Q: What is the starting design, and how does it sit on its target?

A: The target is a GntR C-terminal domain-containing protein from Alphaproteobacteria, possibly just one domain of it: MISLAHRGFEIEALTEDYIRNIYDIRVGIESMLATRAVERATDADIADLRTIHTDLCALIRSGNSMVATHENVHFHNRIYRLAGNRQAEMILEGRTRVVRTVGDSLGGYIPSVYDTVIAEHEDIVRAFERHDAEGAGRAVFNHVTAARDRLLKRMADGHVFTEGAAPLPRAKSRR

The starting design is a 67-residue minibinder: LSEERKKEMKRRYLKDKIEDVKELLEFLREQMKRHGSSESMRSFIKMVEEQLKEVEEAYEEFLKEMR

Computed backbone of the complex, before any changes:
Amino acid sequence: MISLAHRGFEIEALTEDYIRNIYDIRVGIESMLATRAVERATDADIADLRTIHTDLCALIRSGNSMVATHENVHFHNRIYRLAGNRQAEMILEGRTRVVRTVGDSLGGYIPSVYDTVIAEHEDIVRAFERHDAEGAGRAVFNHVTAARDRLLKRMADGHVFTEGAAPLPRAKSRR
Amino acid sequence: LSEERKKEMKRRYLKDKIEDVKELLEFLREQMKRHGSSESMRSFIKMVEEQLKEVEEAYEEFLKEMR
């Protein structure tokens, strides 16, 4: 990864707002990439995505949570590579990898979210199988938004925001 | 899910995790340097350092089994 912080840019404090800003980038770019990927995917590509999803579900249900969270990244990168926008892929890798790794280090999928995560991925694969480009973008939007909220909760529970961040009022300021 | 696919997934996981965690540690140490340290951040860094050691040991063990 090329870190802009090593080129004279100041590293932003690891705050709730920082995470939300990173996920704004994820939502915008990844939704667009999913839409374009549907338009470019062959039937073989779509079948491959179904297979990857099936394997991921088996990993999640078997409790192989840490390998499952890694294979989840592989699932999404496979989709984004289909879109053929290398600039977007580089931006995502450069801006989001560390934040995803924070989440992974705080733990993999827990049993209480297995069904929800599986359903989120199923919505994405079904959109590809239907050749529904806009539906794929929406499914990715929903999944990334949910992943943001899960990450924020884990970071708050783990007290891993930087010392300078005043906590937002818990719960509900922006329902 | 075949045993060979499980083995491939584990290899990819171990190798990529090492790289990801090393980068995370660099980032967290810069957080402390630039924005101040806290007890909770120091504890998180220590936990991530232990995870790196565990994954590196697991990867070396995996490679020995593969030969």

All the structures and binding outcomes here come from computation, and none from measurement. The binder's first helix runs from target D55, past H70 and R97, to the loop spanning target I11 to L14. Its second helix lies against target S105 and the loop around V160. Each design is compared with the incumbent, the best so far, and mutations carry forward only when a design replaces it.

Q: What does R12A+F27V, in the first helix, do?

A: It is predicted to be harmless, and the incumbent stays. Alanine gives up the salt bridge to target E71 and the packing on H74; valine keeps target I11 and V98 but loses L14. The binder shifts, and its R34 pairs with target E10, which may compensate.

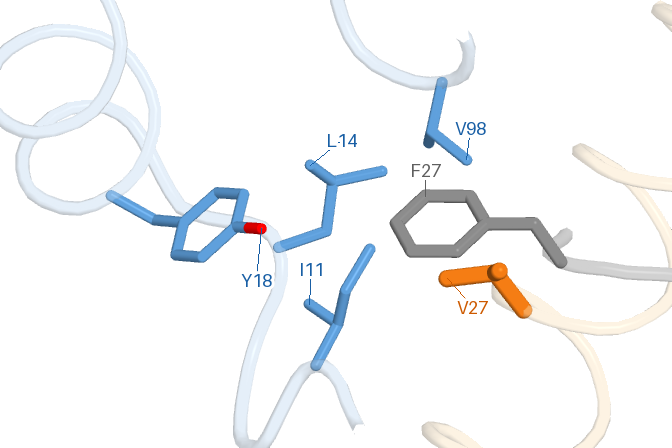
F27V near target I11, L14 and V98, with the old side chain gray, the new one orange and target residues blue. These views use one predicted model apiece and draw its polar contacts as dashes; the description keeps to bonds found in a majority of the models.

Q: What about K17R+H35N, in the same helix?

A: Predicted affinity rises, making this the incumbent. Lysine only grazed the target, whereas the longer arginine packs against target M66 and D104 and hydrogen-bonds to S105. Asparagine loses histidine's bonds to the backbone of target I11 and A13, so arginine seems the likelier source of the gain.

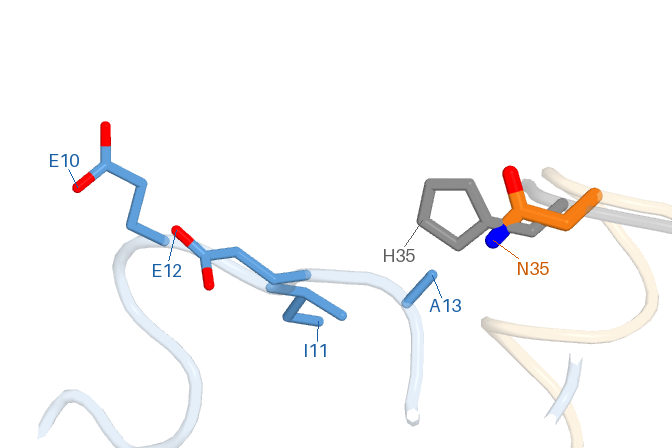
H35N beside target I11, E12 and A13.

Q: How does D16E+R17Y fare?

A: The predicted effect is strongly negative, and the binder cannot be placed reliably. In the first helix, D16 hydrogen-bonded to target H70 and R17 to target S105. A longer acid and a rigid ring may each fit these polar contacts poorly.

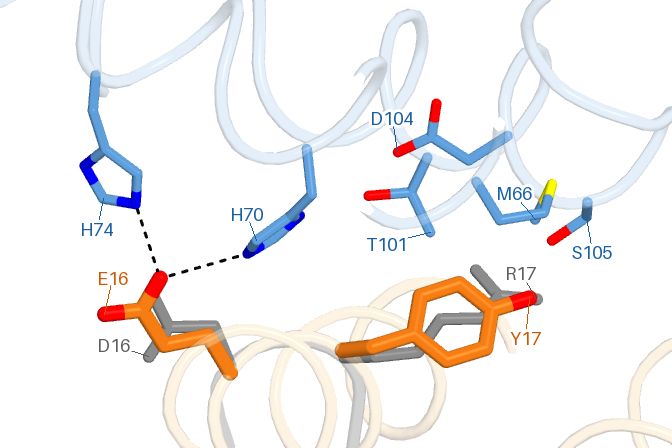
D16E+R17Y near target H70, D104 and S105.

Q: And R5L+E19D, early in the first helix?

A: Predicted affinity holds level, so neither is kept. Leucine cannot form the salt bridge to target D55, while D19 gains a backbone hydrogen bond with target R97. Either the bridge matters little or the changes offset each other.

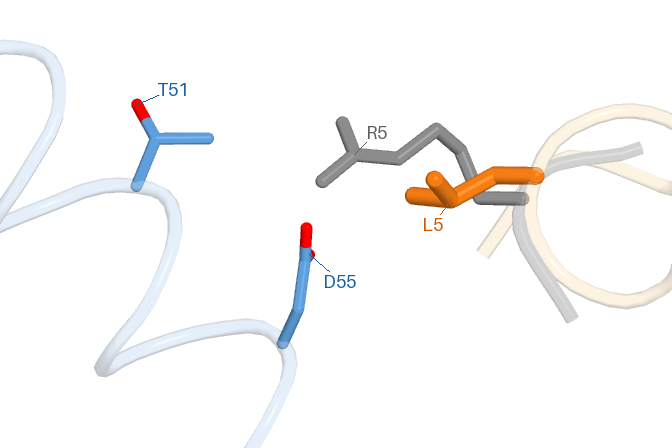
R5L beside target T51 and D55.

Q: What follows from L1T+S40L, at the N-terminus and in the second helix?

A: Predicted affinity falls sharply. Threonine loses leucine's packing on target D55, A58 and L59. S40 hydrogen-bonded to the backbone of target H159; leucine has no hydroxyl and rests on target L168 instead. Either loss could be responsible.

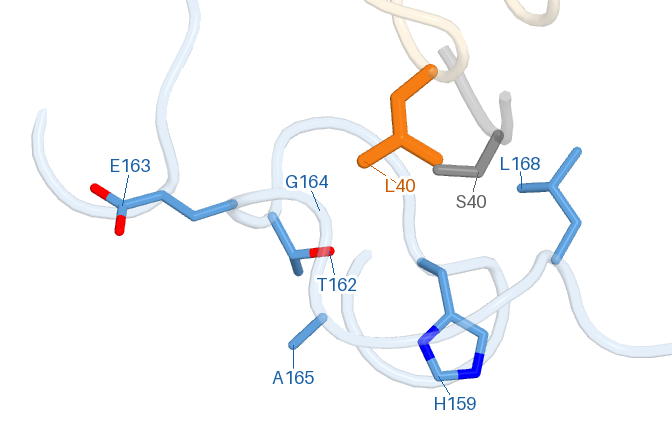
S40L near target H159 and L168.

Q: What of R5K+L24E, both in the first helix?

A: The pair is predicted to be very harmful, leaving no trustworthy pose. Lysine retains the charge that paired with target D55. L24 packed on target T101 and V102, and forcing a carboxylate onto that largely nonpolar surface is the more plausible problem.

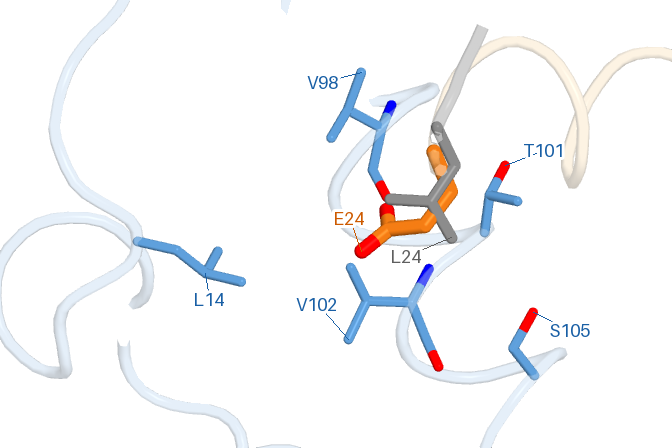
L24E laid onto the earlier pose, near target T101 and V102.

Q: How does R34D+Q51L, one in each helix, compare?

A: Its predicted effect is heavily negative. R34 only brushed target I11, and aspartate makes no lasting contact. Q51 hydrogen-bonded to target S105, including its backbone, which leucine's side chain cannot do. The binder moves and its R17 loses S105 too, suggesting that this serine needs polar partners.

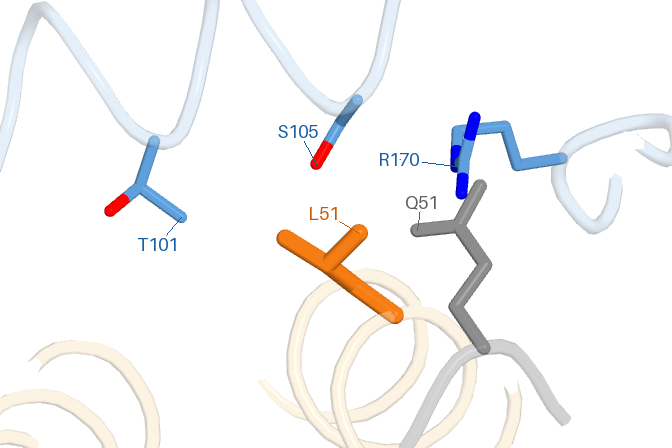
Q51L near target T101 and S105.

Q: What happens with R5M+M41I?

A: Predicted affinity falls. Methionine drops the bridge to target D55, a loss tolerated in the R5L design. In the second helix, M41 packed on target V160 and T162, but isoleucine reaches only T162, so the shorter, branched side chain may be the cost.

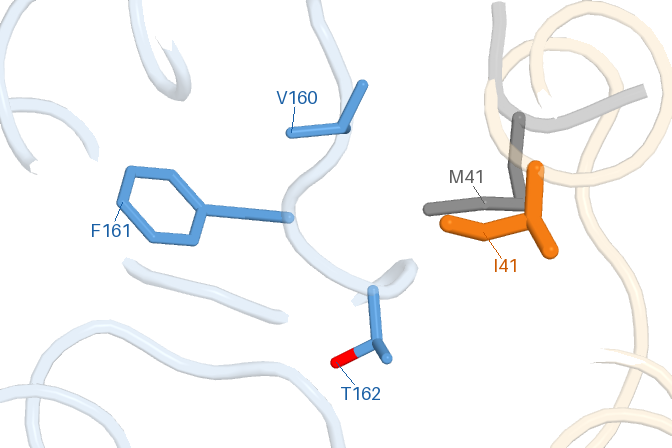
M41I beside target V160, F161 and T162.

Q: And Q31I+S38P, in the first helix and the connecting loop?

A: The predicted effect is neutral, and the incumbent stands. Isoleucine still packs on target A13 but loses the hydrogen bonds to the backbone of E12 and L14. Binder N35 picks up the E12 bond, perhaps compensating. Proline removes only a faint contact with target G164.

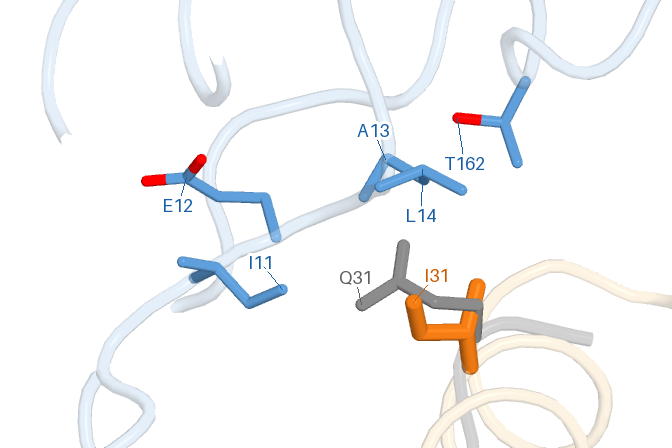
Q31I beside target E12, A13 and L14.

Q: What does E26Q+F44H do?

A: Predicted affinity falls steeply, with no dependable placement. E26, in the first helix, had no lasting target contact. F44, in the second, packed on target S105, L106 and V160, so the smaller, more polar histidine probably suits that hydrophobic patch badly.

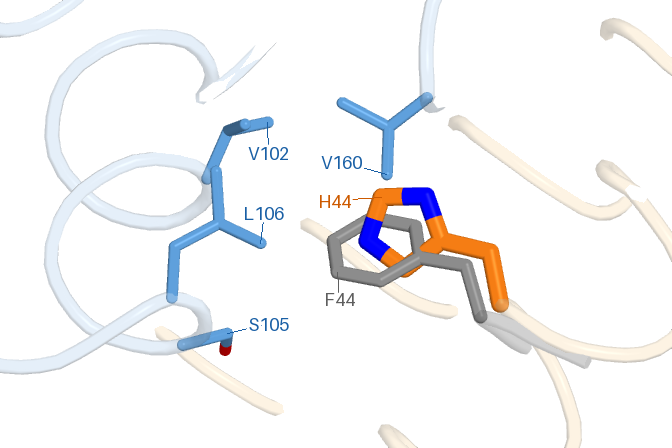
F44H laid onto the earlier pose, near target S105, L106 and V160.

Q: How about R5K+E23M, in the first helix?

A: This is predicted to be helpful and becomes the incumbent. Lysine preserves the bridge to target D55. Methionine gives up glutamate's bridge to target R97 but still packs on R97 and V98, and binder E19 gains a backbone hydrogen bond with R97. A nonpolar chain may suit V98 and arginine's aliphatic stem better, though neither mutation is isolated.

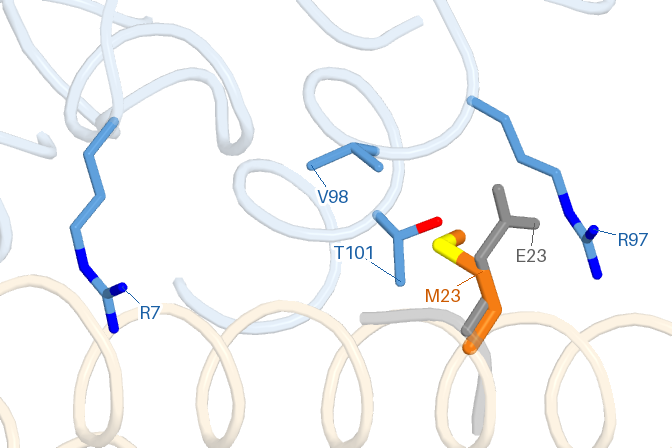
E23M near target R97, V98 and T101.

Q: What comes of M9I+F27A, along that helix?

A: The predicted effect is negative. Isoleucine keeps methionine's packing on target E71 and adds L59. Alanine loses the ring's packing on target L14 and V98, so it may be too small, although M9I could contribute.

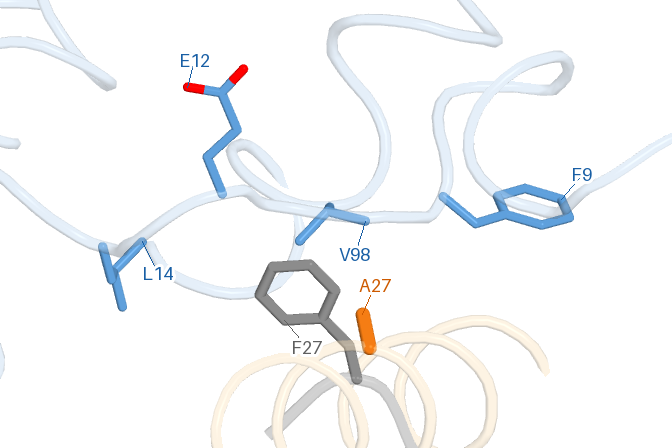
F27A near target L14 and V98.

Q: And R12K+L28N, also in the first helix?

A: It is predicted to be severely harmful. Lysine loses the bridge to target E71 and the hydrogen bond to H74, and the binder shifts. Since the R12A design tolerated losing arginine, suspicion falls on L28N. L28 merely skimmed target L14, however, so its contacts do not explain the drop.

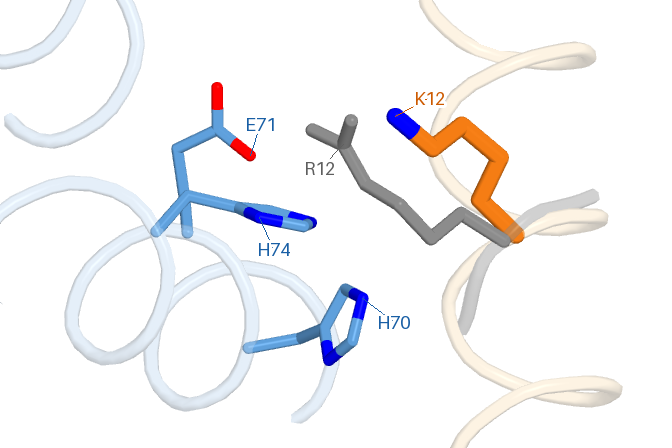
R12K near target H70, E71 and H74.

Q: What is the outcome of F27D+V48W, one in each helix?

A: Predicted affinity falls a long way. Aspartate abandons target L14 and V98, poor company for a charge. Valine lightly touched target S105, whereas tryptophan presses on T101 and V102, and its bulk may cause the accompanying shift in pose.

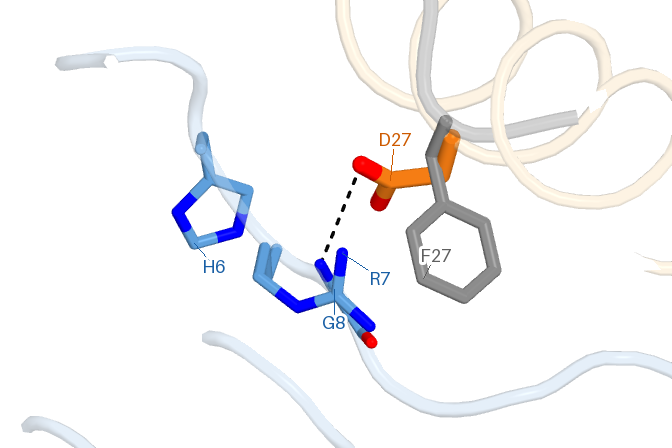
F27D near target H6, R7 and G8, with the old binder laid onto the new pose.

Q: How does R17M+E30M, in the first helix, turn out?

A: The predicted effect is strongly negative. M17 still packs on target D104 but loses the hydrogen bond to S105, and binder F44 and Q51 also lose contacts with that serine. Position 30 trades target I11 for L4. Weakening around S105 is a plausible cause.

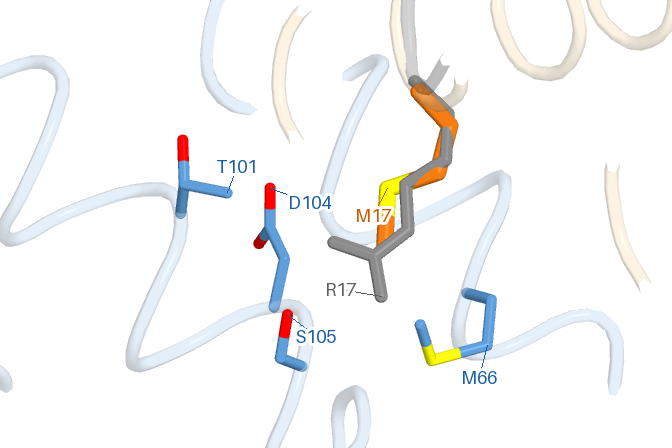
R17M near target D104 and S105.

Q: What about K5R+R12N?

A: It is predicted to be harmless, and is not carried forward. The first helix loses its bridges to target D55 and E71 and its hydrogen bond to H74, while binder F27 gains packing on target I11. These charge pairs appear dispensable.

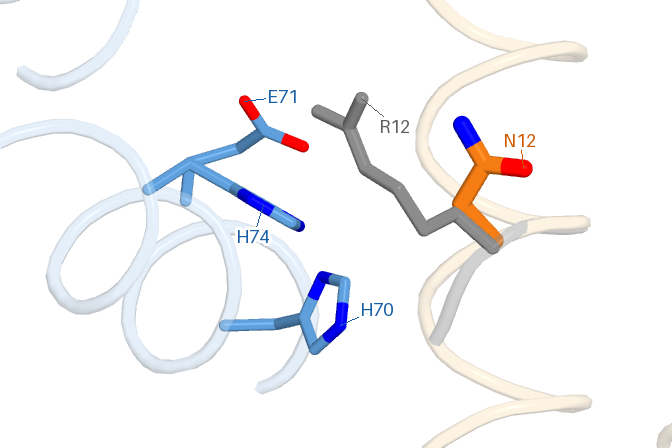
R12N near target H70, E71 and H74.

Q: And S40D+Q51N, in the second helix?

A: Predicted affinity falls markedly. Aspartate leaves target H159 for P167 and L168. Asparagine keeps glutamine's amide but is apparently too short to hydrogen-bond to target S105. Both positions also featured in earlier large drops, though never alone.

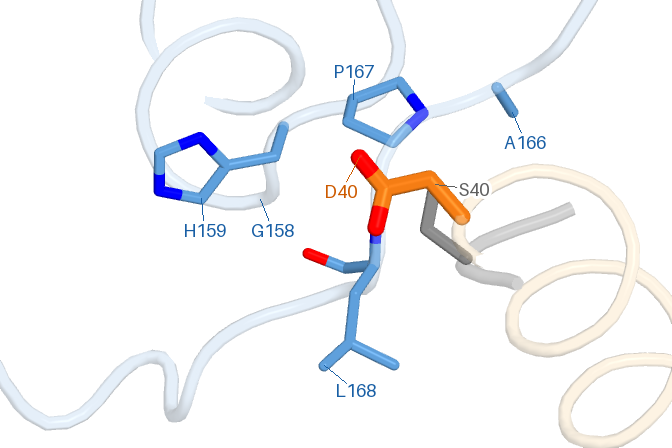
S40D near target H159, P167 and L168.

Q: What does F27V+V48N, one in each helix, do?

A: The predicted effect is positive, giving a new incumbent. V27 only skims target L14 and V98, where the ring had packed, but N48 makes a hydrogen bond to target S105 that valine could not. Binder L28 and F44 gain packing on target F161 and V102, respectively. F27V earlier belonged to a neutral pair, which points to N48 without proving it.

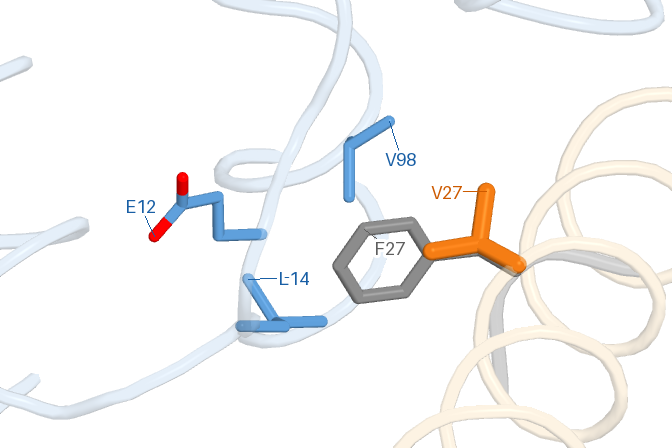
F27V near target E12, L14 and V98.

Q: Which design is best overall?

A: The one carrying R5K+K17R+E23M+F27V+H35N+V48N. Its predicted affinity is far above the start's, and its interface is modelled with confidence.

Its sequence is: LSEEKKKEMKRRYLKDRIEDVKMLLEVLREQMKRNGSSESMRSFIKMNEEQLKEVEEAYEEFLKEMR

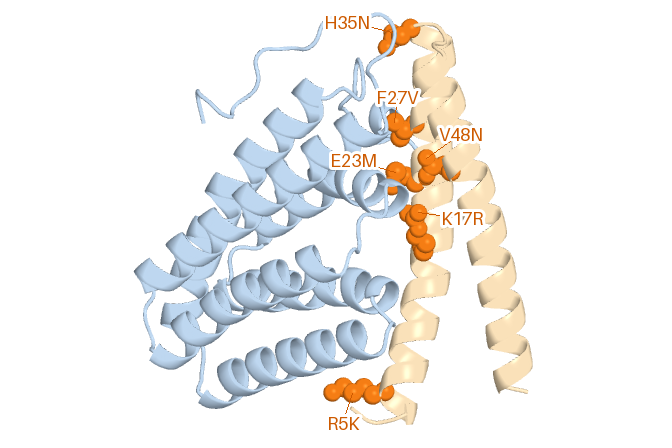
The final complex, with the target pale blue, the binder pale orange and the side chains that differ from the start as orange spheres.

Q: What does this target want from a binder?

A: With mutations always paired, single positions are judged by inference. The predictions favor hydrogen-bonding side chains that reach target S105: binder R17, N48 and Q51. Alongside, they favor nonpolar packing by binder M23 on target R97 and V98, L24 on T101 and V102, F44 on V102, L106 and V160, and L28 and M41 on F161.

The best design also retains L1 and S40, with Y13 and D16 against target H70 and D20 paired with target R97 and R100, though Y13 and D20 were never varied. Position 27 accepts phenylalanine or valine, and the salt bridges from positions 5 and 12 seem optional.

The predictions argue against charged or polar replacements at binder positions 24, 27, 28 and 44, too little side chain at 27, too much at 48, and any mutation that removes a hydrogen bond to target S105.